# Fitting a minibinder to BolA-like protein 2

An exposed strand edge poses a double chemical problem: its backbone needs hydrogen-bond partners, while the side chains around it need neighbors of suitable size and polarity. This site on BolA-like protein 2, from Protostomia, sets such an edge beside a helix, with greasy and charged residues intermingled.

Target sequence: MSITVEQLKTKLIDKLAATHVEIEDVSDGCGAKFVAKIVSSKFDGLSLLEQHRLVNEAIADEMNLIHSFRMKTMTPEKFAAESSK

Starting minibinder, 67 residues: RLYKLPDYDGVSVYGYLEGGIAYFYFDNGEAYTYANETPPSEEEEEDDFFPIKILREAFKELIKELQ

Modelled complex:
């Protein structure tokens, strides 16, 4: 069974209380490669490294089933600022 | 164990291996995983979404740190 965009989104929302999640399967729907943008208030006060580690921990089980994952993380404040500029 | 790897294009790079997965963190806000304990082969094609050449270079440096 392959991992889907919806499964990853659900897990990130549940584990990180993410307020905005963009995920694309870039392996033509094979569930092998994903690119994501993840926004969560839990990232507030954390370094980029710490933010990325939270994501990796949240979907650790799924990481064992996919080939590669590319991500960017940001706080809701940074996301809103970038969107309004 | 998180290892500091050589800078890439002025960006700090960190990495580690865990559970058959290589994790890479770039201080520009990008992070990558690659589910293999060896670098991508030379035959793996570059694509718009995944910088295979950059990941191959970073993986080789990570292996040096693990030895």
């Amino acid at each position: 069974m392959s991992i889907t965009v919806e499964q990853l989104k659900t897990k990130l929302i549940d584990k990180l209380a993410a307020t905005h999640v963009e995920i694309e399967d870039v392996s033509d729907g094979c569930g092998a490669k994903f690119v994501a943008k993840i926004v969560s208030s839990k990232f507030d006060g954390l370094s980029l490294l710490e933010q990325h580690r939270l994501v990796n921990e949240a979907i650790a089980d799924e990481m064992n089933l996919i080939h590669s994952f590319r991500m960017k993380t940001m706080t809701p404040e940074k996301f809103a600022a970038e969107s309004s500029k | 164990r998180l290892y500091k790897l050589p800078d890439y294009d002025g960006v700090s790079v960190y990495g580690y291996l865990e559970g058959g997965i290589a994790y890479f963190y770039f201080d520009n806000g990008e992070a990558y995983t690659y589910a293999n304990e060896t670098p991508p082969s030379e035959e793996e094609e570059e694509d718009d979404f995944f910088p295979i050449k950059i990941l191959r270079e970073a993986f080789k440096e990570l292996i040096k740190e693990l030895q």

Every structure and binding outcome here comes from computation, not from experiment.

The binder's third strand pairs with the target's edge, with A31, T33 and the following loop residue A35 bonding to the backbone of target M71, F69 and H67. Its second strand faces the helix, and a loop reaches across the target's sheet. Each mutant is made from, and compared with, the incumbent, the best design so far.

## D48E/K53F

Can the D48E/K53F mutant out-bind the starting design?

No, it is predicted to tie, and the start remains the incumbent. Binder loop position 48 only grazes target R70 with either acid, and helix position 53 has no lasting contact as lysine or phenylalanine. Binder Y16 gains packing against target R53, to no evident benefit.

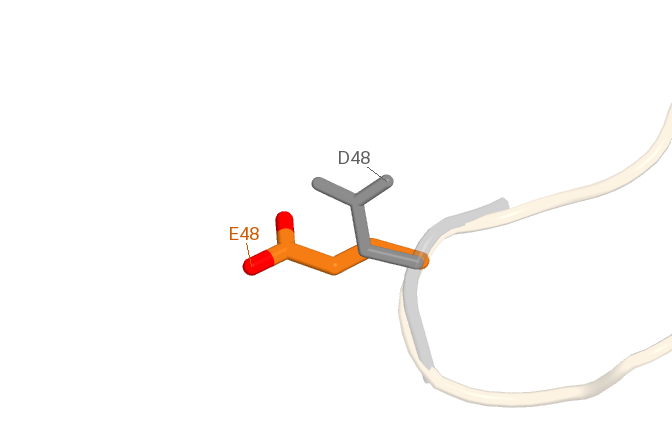
D48E is shown with the old side chain gray and the new one orange; target residues, blue in these close-ups, are too distant to appear here. Throughout, dashed lines are the polar contacts of just the one model drawn; the text goes by what most predictions agree on, which may be fewer bonds.

## D48E

Assume D48E is introduced alone. Is binding predicted to drop?

No, it is predicted to stay level, so the incumbent stands. Glutamate keeps the charge and adds reach, yet still only brushes target R70.

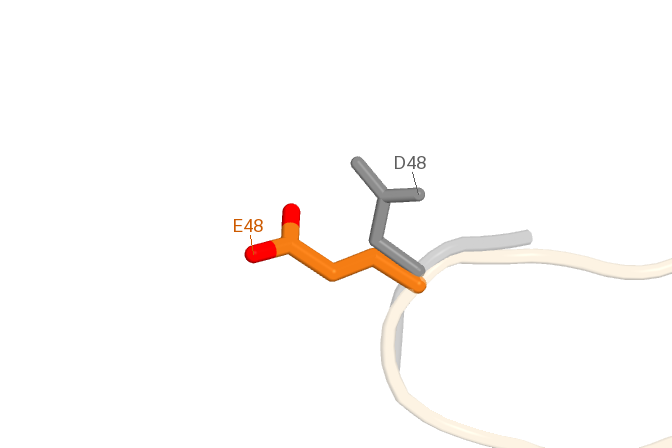
D48E is shown with no target residue near enough to draw.

## L2A/E30H

How does L2A/E30H rate: helpful, harmful or neutral?

It hurts predicted binding and is dropped. In the incumbent, loop residue L2 rests against target L49, and E30 in the third strand forms a salt bridge with target R70. The mutant cannot be placed reliably on the target. Losing hydrophobic surface or negative charge could each matter, but their effects cannot be separated.

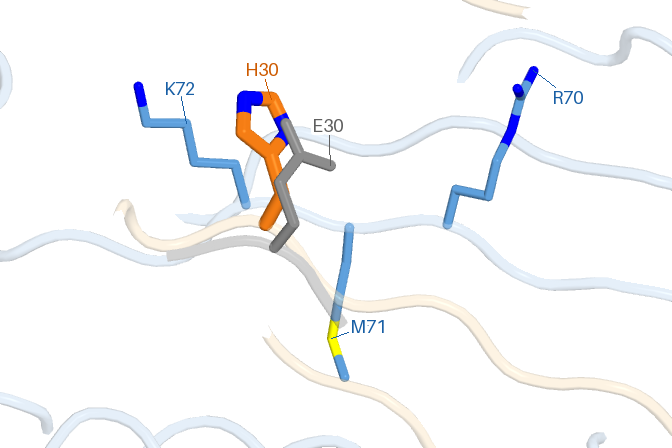
E30H is shown with target R70, M71 and K72.

## A31Y

Could you kindly tell me whether A31Y improves affinity?

No, predicted affinity drops, and alanine stays. In the binder's third strand, A31 nestles against target H52 and M71. Tyrosine keeps the H52 contact and the backbone bond to M71 but loses the M71 packing, while target N56 trades its hydrogen bond from binder Y25 to Y16. The ring may be too bulky for this spot.

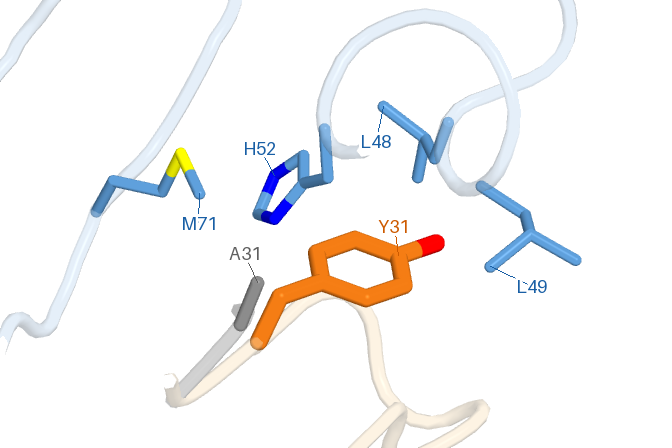
A31Y is shown with target L48, L49, H52 and M71.

## Y25T/T33I

After Y25T/T33I, does the binder hold the target more or less avidly?

More avidly, the prediction suggests, and this mutant becomes the incumbent. In the second strand, Y25 lies against target L49, H52 and R53 and hydrogen-bonds to N56. The smaller threonine still touches L49 and H52 and bonds to H52 instead, while binder Y16 takes over the bond to target N56.

In the third strand, isoleucine gives up threonine's side-chain bond to the backbone of target F69 but adds packing against that residue, keeping the strand pairing and the contact with target M63. A greasy side chain plausibly suits these neighbors, though neither replacement can be credited alone.

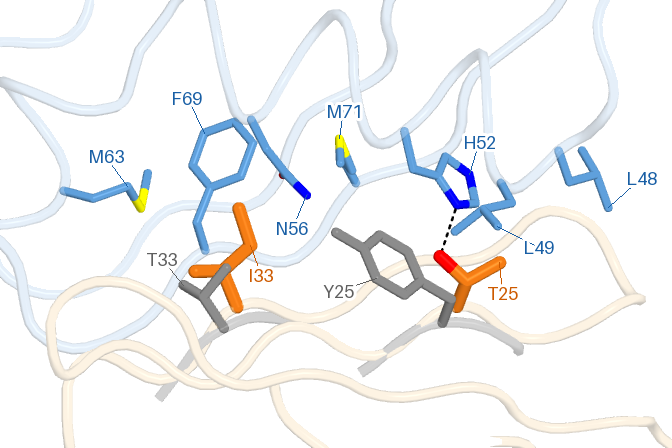
T33I and Y25T are shown with target L48, L49, H52, N56, M63, F69 and M71.

## Y34Q

What does Y34Q do to the interaction?

It loosens the modelled interaction and is not kept. Binder Y34, in the third strand, leans on target H67, whereas glutamine only skims H67 and S68. A flexible amide is probably a poor substitute for a broad ring against histidine, even with binder E30 newly touching target K72.

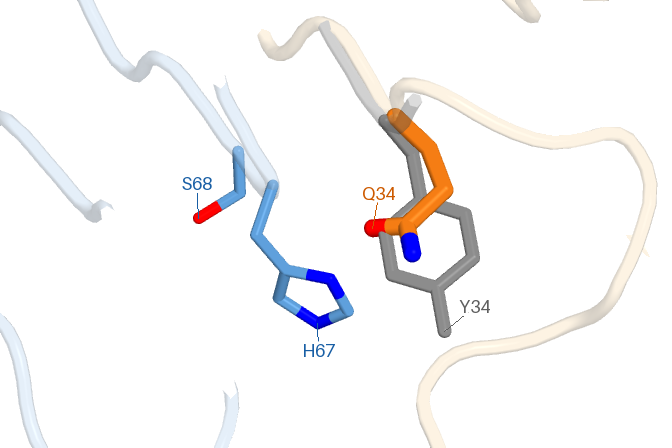
Y34Q is shown with target H67 and S68.

## Y34Q/A35P

Can the Y34Q/A35P mutant out-bind the incumbent?

No, it is predicted to fall short and is set aside. Glutamine again scarcely reaches target H67. Proline, in the adjoining loop, touches target M63, I66 and H67, but it has no amide hydrogen, and alanine's backbone bond to H67 disappears. Both replacements may weaken the hold on that histidine.

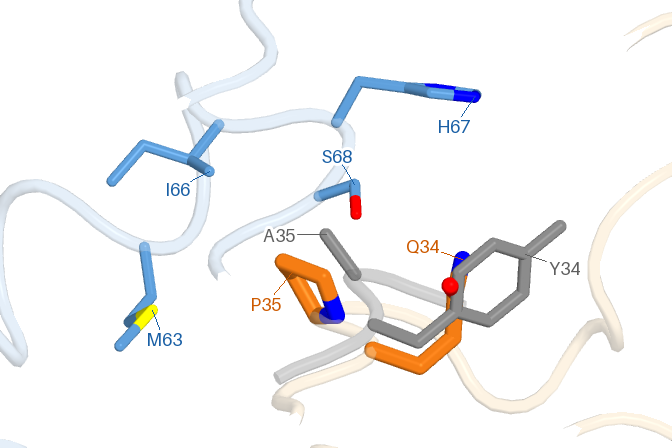
A35P and Y34Q are shown with target M63, I66, H67 and S68.

## A35P

Assume A35P is introduced alone. Is binding predicted to drop?

Yes, it is predicted to drop, so A35 stays. Proline contacts target I66 and H67 but again forfeits the backbone bond. Binder Y34 also loses its packing with target H67, and binder F49 its packing with target V26 and bond to R70. New contacts from binder G29 and E30 to target T73 and K72 apparently do not compensate.

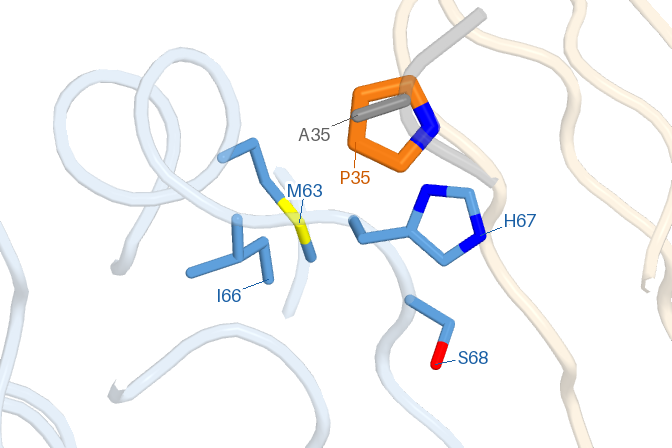
A35P is shown with target M63, I66, H67 and S68.

## L2I/N36S

Does L2I/N36S help, hurt or make no difference?

It helps predicted binding, and both replacements enter the incumbent. At binder loop position 2, isoleucine keeps leucine's contact with target L49 and also reaches R53. Loop position 36 has no stable target contact before or after. Elsewhere, binder Y14 meets target L49, and binder E30 gains packing and a salt bridge with target K72. Better coverage of the helix may explain the gain, but an indirect contribution from serine cannot be excluded.

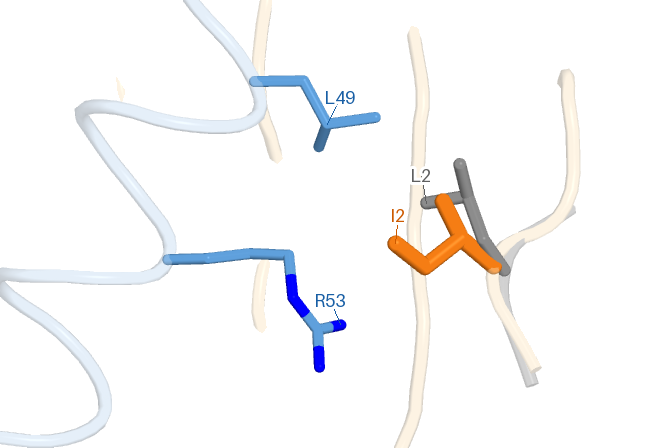
L2I is shown with target L49 and R53.

## I21V/D47F

Would you be so good as to tell me whether I21V/D47F improves affinity?

No, predicted affinity drops sharply, and the incumbent stands. Position 21, in the binder's second strand, touches target M63 either way. Loop residue D47 forms a salt bridge with target K33, though it sits near the like-charged D28. Phenylalanine instead lies against target V26, K33, V35 and R70. Putting a bulky nonpolar ring beside those positive side chains may cost more than the packing returns.

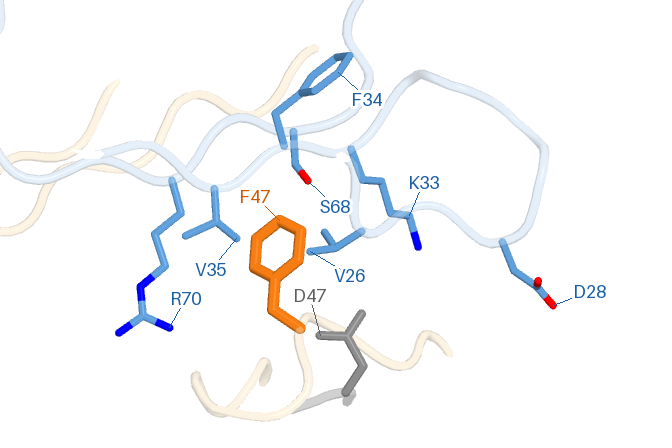
D47F is shown with target V26, D28, K33, F34, V35, S68 and R70.

## I21V

After I21V alone, is the target bound more or less avidly?

Apparently neither; predicted binding looks unchanged, and I21 is retained. The shorter valine still reaches target M63, although binder I33 slips from target N56. This points to D47F as the likely source of the previous mutant's large loss.

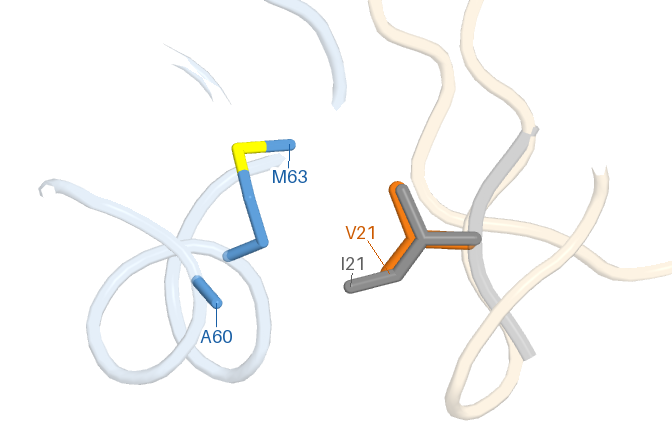
I21V is shown with target A60 and M63.

## Y34Q with I2 and S36 in place

What does Y34Q do to the interaction in this incumbent?

It greatly loosens the predicted interaction and is again discarded. As before, the ring's packing against target H67 gives way to glancing contact with H67 and S68. This time binder E30 also loses its hold on target K72, and binder F50 leaves target S68, which may deepen the loss despite some new packing nearby.

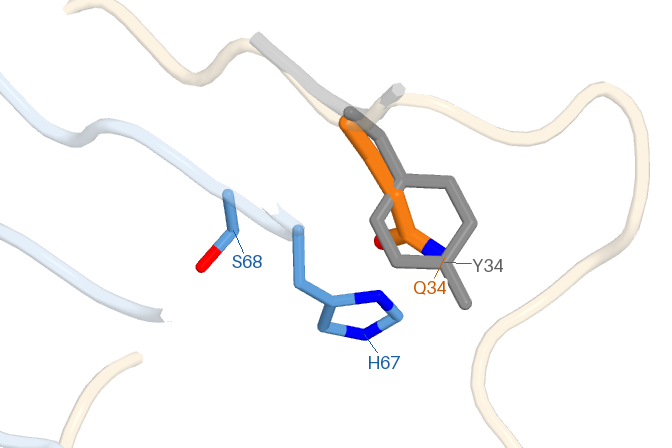
Y34Q is shown beside target H67 and S68.

## I33Y

Can the I33Y mutant out-bind the incumbent?

No, it is predicted to fall far short, and I33 stays. From the third strand, isoleucine fits among target N56, I59, M63 and F69. Tyrosine keeps the backbone pairing and the M63 and F69 contacts, but exchanges N56 and I59 for target I66 and S68. The salt bridge from binder E30 to target K72 also goes. The long, polar-tipped ring seems unable to use isoleucine's niche.

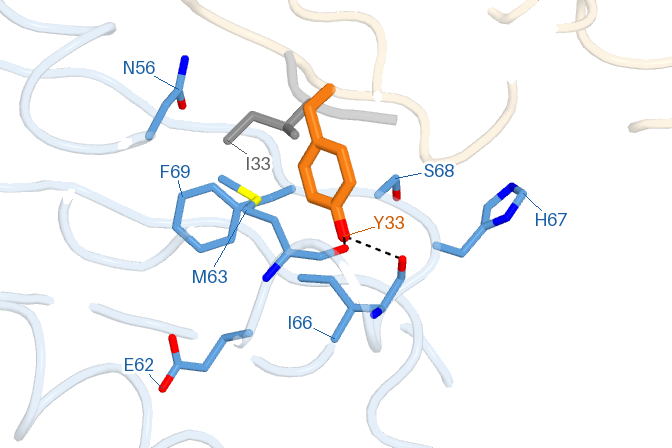
I33Y is shown with target N56, E62, M63, I66, H67, S68 and F69.

## A31Q/F49I

Suppose A31Q/F49I is introduced. Is binding expected to drop?

Yes, it is expected to drop, and neither replacement is kept. Glutamine preserves alanine's contacts on the third strand and adds a hydrogen bond to target N56, but binder I33 loses its packing there. In the binder's loop, isoleucine keeps F49's contact with target V26 and backbone bond to R70, yet misses V35. Crowding at 31 or shorter reach at 49 could be responsible.

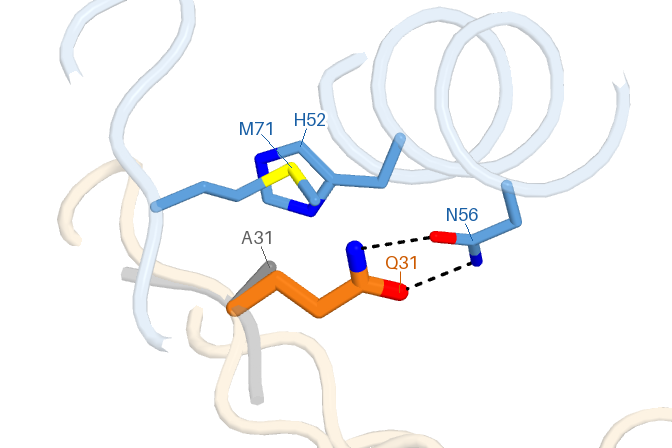
A31Q is shown with target H52, N56 and M71.

## Y23T/E44T

How would you rate Y23T/E44T: helpful, harmful or neutral?

It badly hurts predicted binding and is rejected. In the incumbent, second-strand Y23 rests on target N56, while loop residue E44 touches target C30 and hydrogen-bonds to H67. Threonine may be too short for either role, but the mutant has no trustworthy bound arrangement, so the cause remains open.

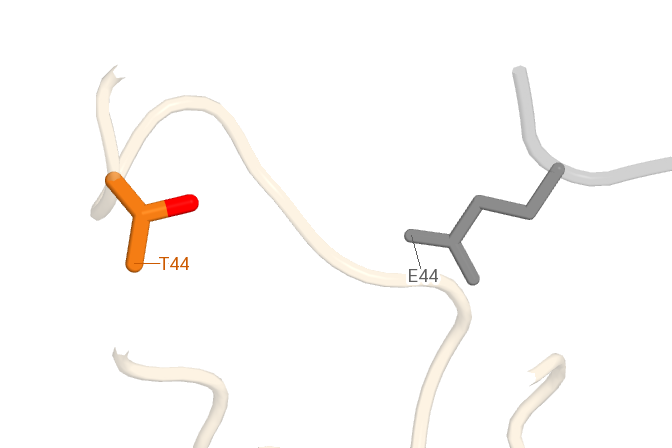
E44T is shown with the old binder overlaid on the new pose and no target residue near enough to draw.

## F49M

Might I ask whether F49M improves affinity?

Yes, predicted affinity improves, and this mutant becomes the incumbent. Like phenylalanine, methionine in this binder loop spans target V26 and V35 and keeps the backbone bond to R70. Binder Y16, G29 and Y32 gain hydrogen bonds to target R53, H52 and R70, respectively. Meanwhile, the salt bridges to target K33 and K72 disappear, as does binder Y14's contact with target L49. The local contacts do not explain the gain; perhaps a flexible side chain lets the wider interface settle.

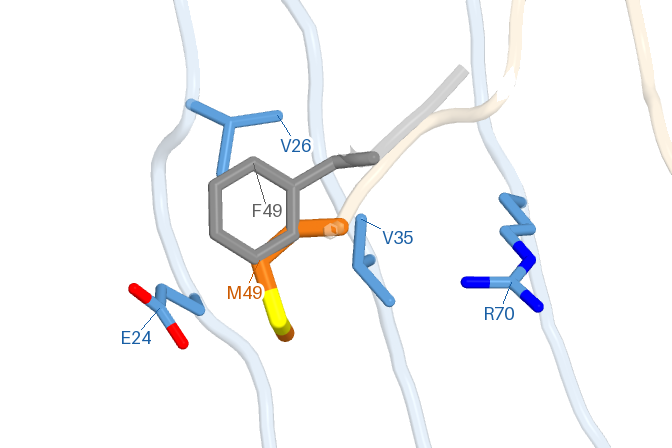
F49M is shown with target E24, V26, V35 and R70.

## L2I/Y25T/T33I/N36S/F49M

The best design overall carries these five replacements. It is predicted to bind far better than the start, with a confidently modelled interface.

Final sequence: RIYKLPDYDGVSVYGYLEGGIAYFTFDNGEAYIYASETPPSEEEEEDDMFPIKILREAFKELIKELQ

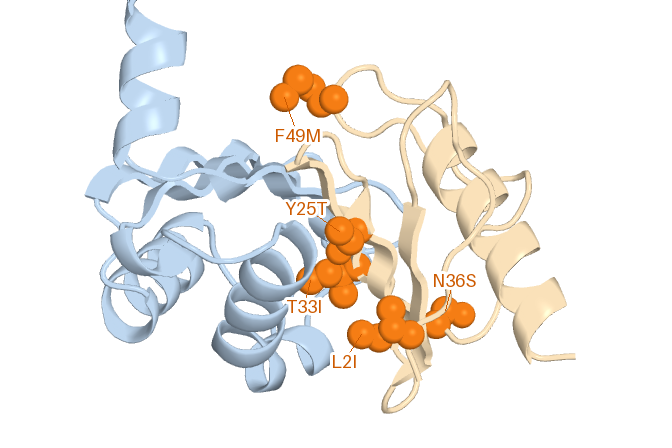
The final complex has the target in pale blue and the binder in pale orange, with side chains that differ from the start as orange spheres.

## What does this target want from a binder?

The predictions favor unbroken backbone pairing from binder positions 31, 33 and 35 to target M71, F69 and H67. Along that stretch, they prefer small alanine at 31, branched, nonpolar isoleucine at 33, an aromatic ring at 34 and a residue with a backbone amide hydrogen at 35.

Against the target's helix, they favor binder I2 and T25, although these, like I33, arrive in paired replacements. Over the sheet, they favor a flexible hydrophobic side chain at binder 49, long enough to span target V26 and V35. Binder Y23, E30 and E44 seem worth keeping for their contacts with target N56, R70 and H67, though none is tested alone.

The replacements tried at binder 21, 48 and 53 appear to matter little. The predictions argue against tyrosine at 31 or 33, glutamine at 34, proline at 35 and probably phenylalanine at 47, even where these create new contacts.